Scientist: The target is FH protein interacting protein FIP2 from Asteroideae, possibly just one domain of it.

Target sequence: MLCKLSSLDHEATTTSIIRLATTDQDASGAGQLNLSRVDFSYACLKNVFFSHANLYDADFRMADLTHANLEGANLERADLRGAKLTNANLKGANLRYAYLNNADLKGAKLDGANLHEAYGSTMN

Starting binder: MSEEEREELERRPPITPSMSPEEALRHLEIIIYILKAANGGRLSDDALKFVFALLVKIQKIHA

Modelled complex:
């Protein structure tokens, strides 16, 4: 129910707004979105392009990140408890110390991801 | 955020729960353009975080 709005293409419109917000962010030469510590809890972020973003300590509890591109993202200490990461691209992501309790990782790509000290991935 | 960014935001009507989802997202789009104009064509780090906080708020109100 994380992305279900009662009627519409709000998912597509949300995608367009996110794209607008993130366009031209490389003018500083760093090229990295800085979204550290942002509260994304319960957010609909399907198909979001957060490749190589700084998401340090961000709150994704119960968020829908289905098909999200998180390749190379810094998710260190991020809270992903109950997040839907179905088919998300987490290749090379830094998930060190992240909270993954009850996250849905079905079909997620984790090649090269750093899960050192992550909580709740396959352990109780 | 810079003083300029804050002043530009304060001139806009707030996004309210009575708005339709489409209207609220249109207001957010306008806010993004305004904040980019205030910062040389890109969002500052604080403005970027503010925009996403508003997006999430819109989603929660209309969920």
């Amino acid at each position: 129910m994380l992305c279900k709005l009662s009627s519409l293409d709000h998912e597509a419109t949300t995608t367009s707004i996110i794209r607008l917000a993130t366009t031209d962010q490389d003018a500083s030469g760093a090229g990295q979105l800085n979204l550290s510590r942002v509260d994304f809890s319960y957010a609909c972020l399907k198909n979001v392009f957060f490749s190589h973003a700084n998401l340090y300590d961000a709150d994704f509890r119960m968020a829908d990140l289905t098909h999200a591109n998180l390749e190379g993202a810094n998710l260190e200490r991020a809270d992903l408890r109950g997040a839907k990461l179905t088919n998300a691209n987490l290749k090379g992501a830094n998930l060190r110390y992240a909270y993954l309790n009850n996250a849905d990782l079905k079909g997620a790509k984790l090649d090269g991801a750093n899960l050192h000290e992550a909580y709740g991935s396959t352990m109780n | 955020m810079s003083e300029e960014e804050r002043e530009e935001l304060e001139r806009r009507p707030p996004i309210t729960p009575s708005m339709s989802p489409e209207e609220a997202l249109r207001h957010l789009e306008i806010i993004i353009y305004i904040l980019k104009a205030a910062n040389g064509g890109r969002l500052s780090d604080d403005a970027l975080k503010f925009v996403f906080a508003l997006l999430v708020k819109i989603q929660k109100i209309h969920a």

Colleague: All structures and binding effects here are inferred by computation, not measured.

Scientist: The first trial is p.Arg42His, at a binder loop residue that grazes target Asp24 and Gln25. Does it sacrifice predicted binding strength?

Colleague: No, predicted strength is about preserved. Histidine still brushes Asp24, so arginine's charge seems to add little. The starting design remains the baseline.

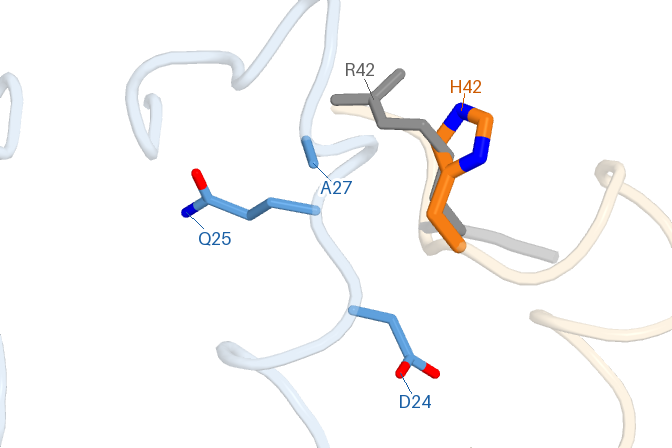
Binder p.Arg42His near target Asp24 and Gln25, with the old side chain gray, the new one orange and target residues blue. Throughout, dashed lines are the polar contacts of just the one model drawn; the text follows the consensus of the predictions, so the two can differ.

Scientist: Next is p.Gly41His/p.Lys49Tyr/p.Val56Trp. Gly41 skims target Asp24, and Val56 meets target Phe40. Lys49 lies along target Asn34, Leu35 and Val38 and hydrogen-bonds to Ser36. What would you anticipate?

Colleague: A large predicted decline, with no reliable docking arrangement. Added bulk may crowd the interface, and Lys49's bonds may be missed, but the edits can't be judged separately.

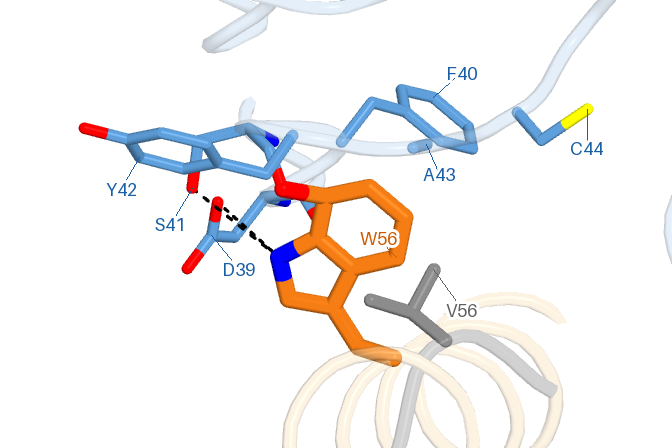
Binder p.Val56Trp near target Asp39, Phe40 and Ala43.

Scientist: In p.Leu25Phe/p.Glu29Lys/p.Lys36Leu, all on binder helix 2, Leu25 rests against target Thr13 and Ile17, and Glu29 grazes Ile17 and Leu20. Lys36 hydrogen-bonds to the backbone of target Leu20 and Thr23. Is predicted binding up, down or flat?

Colleague: Far down, and the binder's placement becomes uncertain. Leucine can't make lysine's side-chain hydrogen bonds, which is one possible cause among these edits.

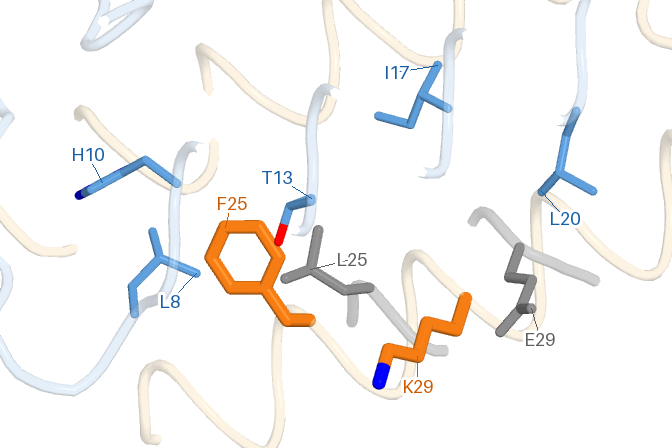
Binder p.Leu25Phe/p.Glu29Lys near target Thr13, Ile17 and Leu20.

Scientist: Take p.Leu28Phe/p.Tyr33Trp/p.Lys49Leu. Leu28 contacts target Ile17, Tyr33 contacts target Leu20, and Lys49 bonds to target Ser36. How would you classify the effect on modelled affinity?

Colleague: Strongly detrimental, with no convincing complex. Larger rings might not fit against the target helix, and leucine lacks lysine's bonding amine. Either could contribute.

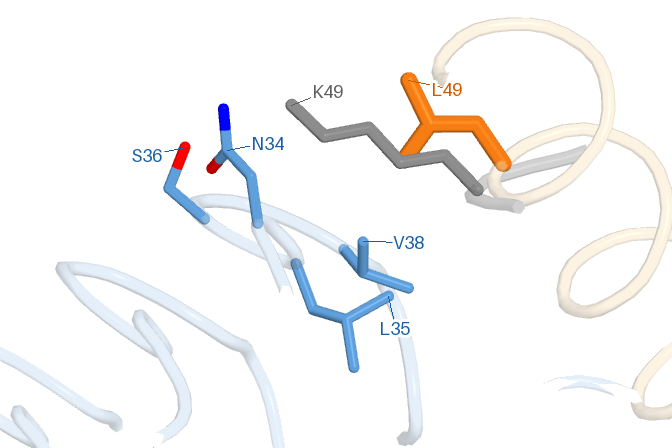
Binder p.Lys49Leu near target Asn34, Leu35, Ser36 and Val38.

Scientist: What about p.Lys36Thr/p.Asp45Pro/p.Phe52Gln? Lys36 holds the target backbone, and Asp45 hydrogen-bonds to target Asn34. Phe52, on binder helix 3, nestles among target Ile18, Thr22, Leu35, Phe40 and Phe50. Is predicted strength sacrificed?

Colleague: Yes, heavily, and no dependable pose emerges. Polar glutamine should suit that greasy pocket poorly, but the other edits remove hydrogen-bonding groups, so the cause stays open.

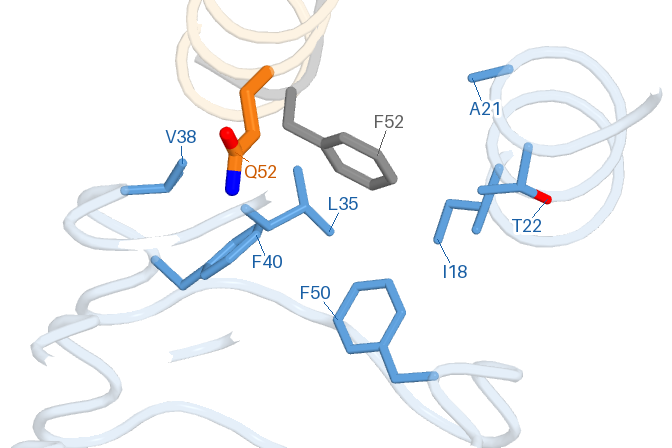
Binder p.Phe52Gln, laid onto the earlier design's pose, near target Ile18, Leu35, Phe40 and Phe50.

Scientist: And p.Lys36Glu alone, at the residue bonded to the backbone of target Leu20 and Thr23? What do you expect for binding?

Colleague: A predicted decline, with the docking left in doubt. Lysine's amine can donate hydrogen bonds to backbone carbonyls, whereas glutamate's carboxylate can't. Nearby target Asp24 may also repel it.

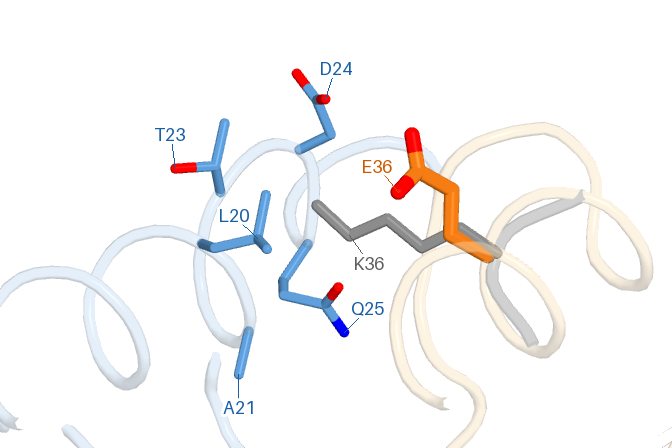
Binder p.Lys36Glu, laid onto the earlier design's pose, near target Leu20, Thr23 and Asp24.

Scientist: The binder's C-terminal alanine just reaches target Leu5. After p.Ala63Trp, is modelled binding up, down or flat?

Colleague: Essentially flat. Tryptophan finds no lasting contact, so its extra surface apparently goes unused. The baseline is still the starting design.

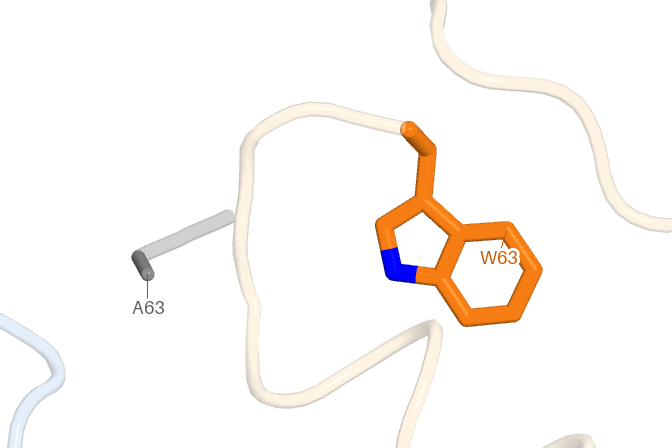
Binder p.Ala63Trp, with the old binder laid onto the new pose and no target residue close enough to draw.

Scientist: Pro21, on binder helix 2, leans against target His10. Is p.Pro21Ile predicted to be enhancing, neutral or detrimental?

Colleague: Enhancing, and it becomes the baseline. Isoleucine keeps the His10 contact, while binder Asp45 loses its hydrogen bond to target Asn34. Isoleucine may cover the histidine ring better, but the contacts alone don't explain the gain.

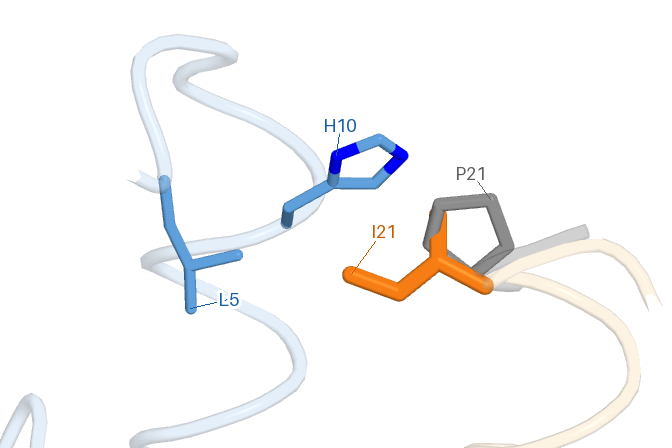
Binder p.Pro21Ile near target Leu5 and His10.

Scientist: Glu10, on binder helix 1, has no stable contact with the target. Does p.Glu10Tyr cost any predicted strength?

Colleague: No, it stays about the same. Tyrosine doesn't engage the target either, probably because it sits too far away. The edit isn't kept.

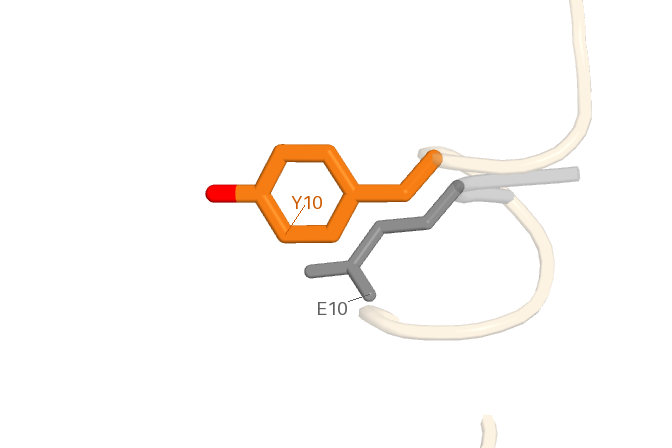
Binder p.Glu10Tyr, with no target residue close enough to draw.

Scientist: Leu43, in the binder loop before helix 3, sits against target Ala21. What would you anticipate from p.Leu43Ile?

Colleague: A decline in predicted binding. Isoleucine only grazes Ala21. It is just as hydrophobic, but branches closer to the backbone, so shape is the likely problem.

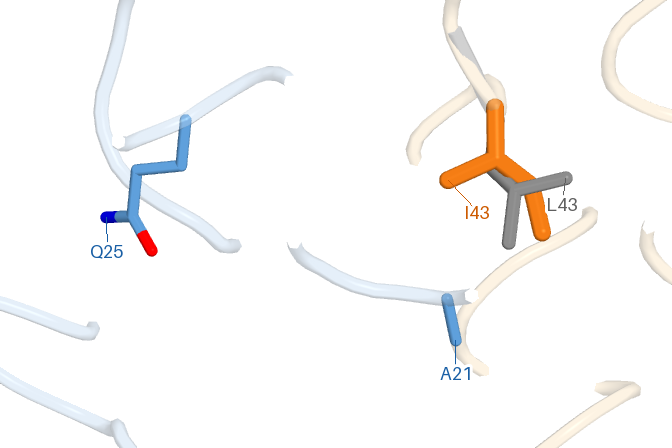
Binder p.Leu43Ile near target Ala21 and Gln25.

Scientist: In this baseline, Lys36 bonds to target Leu20's backbone and forms a salt bridge with target Asp24. Up, down or flat after p.Lys36Phe?

Colleague: Predicted binding goes far down, without a trustworthy placement. Phenylalanine offers neither charge nor a side-chain donor, which fits the idea that this site needs lysine's amine.

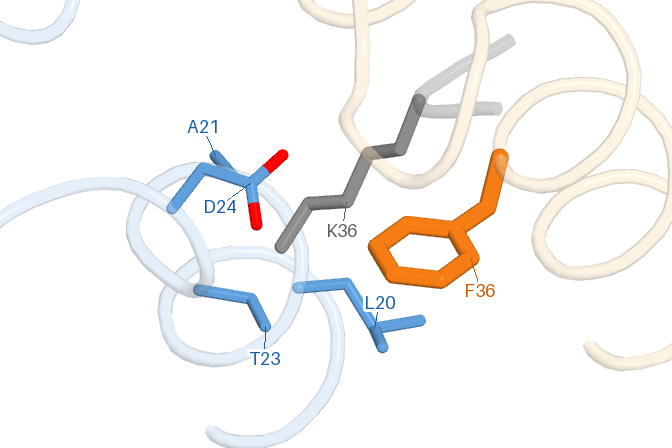
Binder p.Lys36Phe near target Leu20, Thr23 and Asp24.

Scientist: Consider p.Leu25Phe/p.Arg42His/p.Lys60Arg. Leu25 contacts target Thr13 and Ile17, Arg42 now rests on target Gln25, and Lys60 only skims target Asp39 and Ser41. How do you classify the modelled effect?

Colleague: Enhancing, so all three edits enter the baseline. Phe25 keeps leucine's partners and adds target His10, and His42 stays against Gln25. Arg60 forms a salt bridge with Asp39 and hydrogen-bonds to Ser41's backbone and side chain. Elsewhere, binder Glu29 settles against target Ile17 and Leu20, and binder Asp45 regains its bond to Asn34.

Scientist: Which edit is responsible?

Colleague: None is isolated here. Histidine was neutral alone earlier, which points toward the broader ring at 25 or arginine's forked, hydrogen-bonding tip at 60. Phe25 also appeared in a much poorer combination, so its companions may have caused that loss.

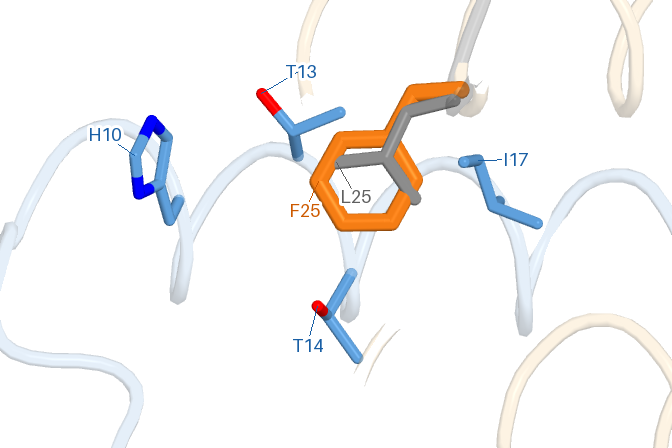
Binder p.Leu25Phe near target His10, Thr13, Thr14 and Ile17.

Scientist: Lys36 now bonds to the backbone of target Leu20 and Thr23 and pairs with Asp24. Does p.Lys36Tyr sacrifice predicted strength?

Colleague: Yes, a great deal. Tyrosine lies against Leu20 but makes none of those polar links. Binder Ile21 and Glu22 lose target His10, and Phe25 trades target Ile17 for Asp9. Binder Ile32 and Leu43 pick up target Ile17 and Leu20, respectively. That suggests the binder shifts once lysine's anchor is gone.

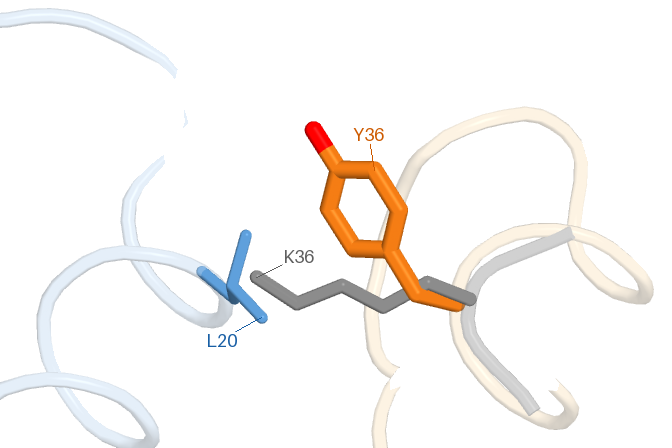
Binder p.Lys36Tyr near target Leu20, with the old binder laid onto the new pose.

Scientist: In p.Ile21Met/p.Leu48Phe/p.Lys49Pro, Ile21 meets target His10, Leu48 fits among target Ala21, Leu33 and Leu35, and Lys49 bonds to target Ser36. What outcome would you expect?

Colleague: A steep predicted decline, with no clear binding mode. Proline could disrupt helix 3 while removing lysine's bonds, and phenylalanine could overfill leucine's space. Their shares, and methionine's, are unknown.

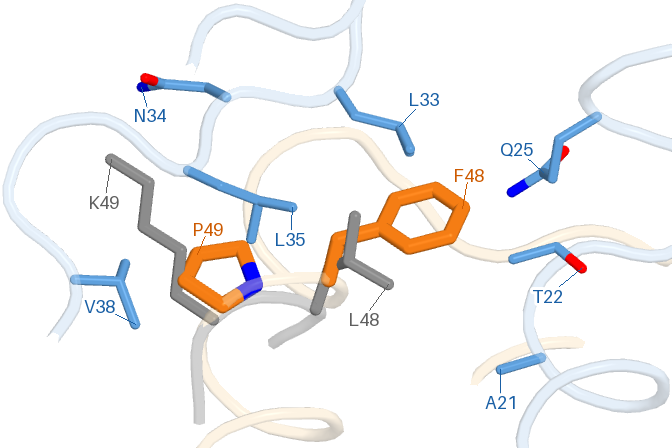
Binder p.Leu48Phe/p.Lys49Pro near target Ala21, Leu33, Asn34 and Leu35.

Scientist: Val56, within helix 3, contacts target Phe40 and Ala43. With p.Val56Pro, is computed binding up, down or flat?

Colleague: Sharply down, and the complex is no longer well defined. Proline lacks the backbone NH that a helix relies on, so it probably distorts this binding surface.

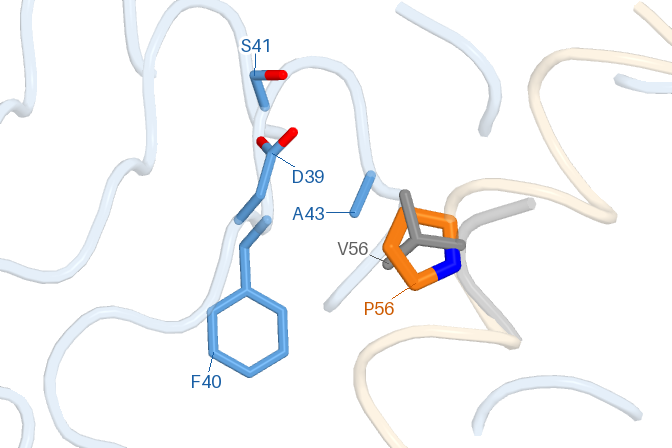
Binder p.Val56Pro near target Phe40, Ser41 and Ala43.

Scientist: Pro13, in a binder loop, makes no persistent target contact. Enhancing, neutral or detrimental for p.Pro13Phe?

Colleague: Enhancing in the prediction, and it becomes the baseline. Phenylalanine makes no lasting target contact either, while binder Glu29 loses target Leu20 and binder Val56 loses target Ala43. The contacts don't account for the gain, though an effect on the binder's own fold is possible.

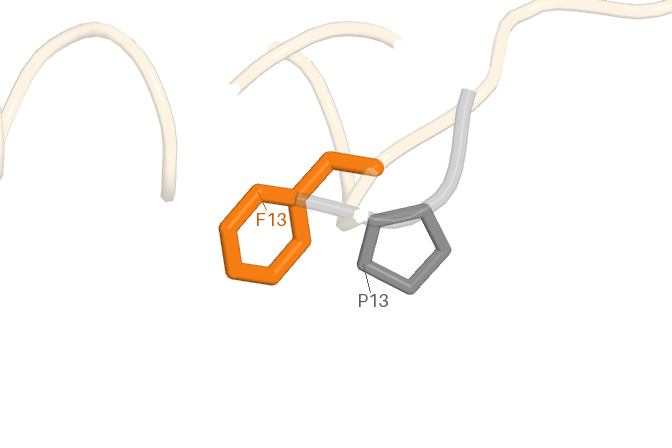
Binder p.Pro13Phe, with no target residue close enough to draw.

Scientist: Which design is best overall?

Colleague: That one, carrying p.Pro13Phe/p.Pro21Ile/p.Leu25Phe/p.Arg42His/p.Lys60Arg. It is predicted to bind far better than the start, with a confidently modelled interface.

Final binder: MSEEEREELERRFPITPSMSIEEAFRHLEIIIYILKAANGGHLSDDALKFVFALLVKIQRIHA

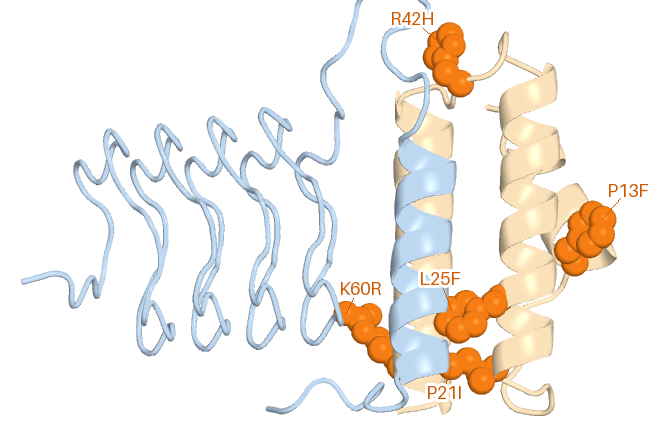
The whole final complex, with the target pale blue, the binder pale orange and side chains that differ from the start as orange spheres.

Scientist: So what does this target want from a binder?

Colleague: The predictions favor hydrophobic packing bordered by polar anchors. On binder helix 2, Ile21, Phe25, Leu28, Ile32 and Tyr33 cover the target helix from His10 to Ala21. On helix 3, Leu48, Phe52 and Leu55 meet the nonpolar surface around target Ile18, Leu35 and Phe40. Between the helices, position 43 prefers leucine to isoleucine against target Ala21.

The best-supported anchor is binder Lys36, whose amine reaches the backbone of target Leu20 and Thr23. The best design also links Asp45 to target Asn34, Lys49 to Ser36, Gln59 to Cys44's backbone, and Arg60 to Asp39 and Ser41, though none of these was tested alone.

The predictions argue against acidic or aromatic residues at binder position 36 and against proline inside helix 3. Combinations that put bulkier rings into the packed interface while replacing Lys49 also fare badly, and large rings at binder positions 10 and 63 bring no evident benefit.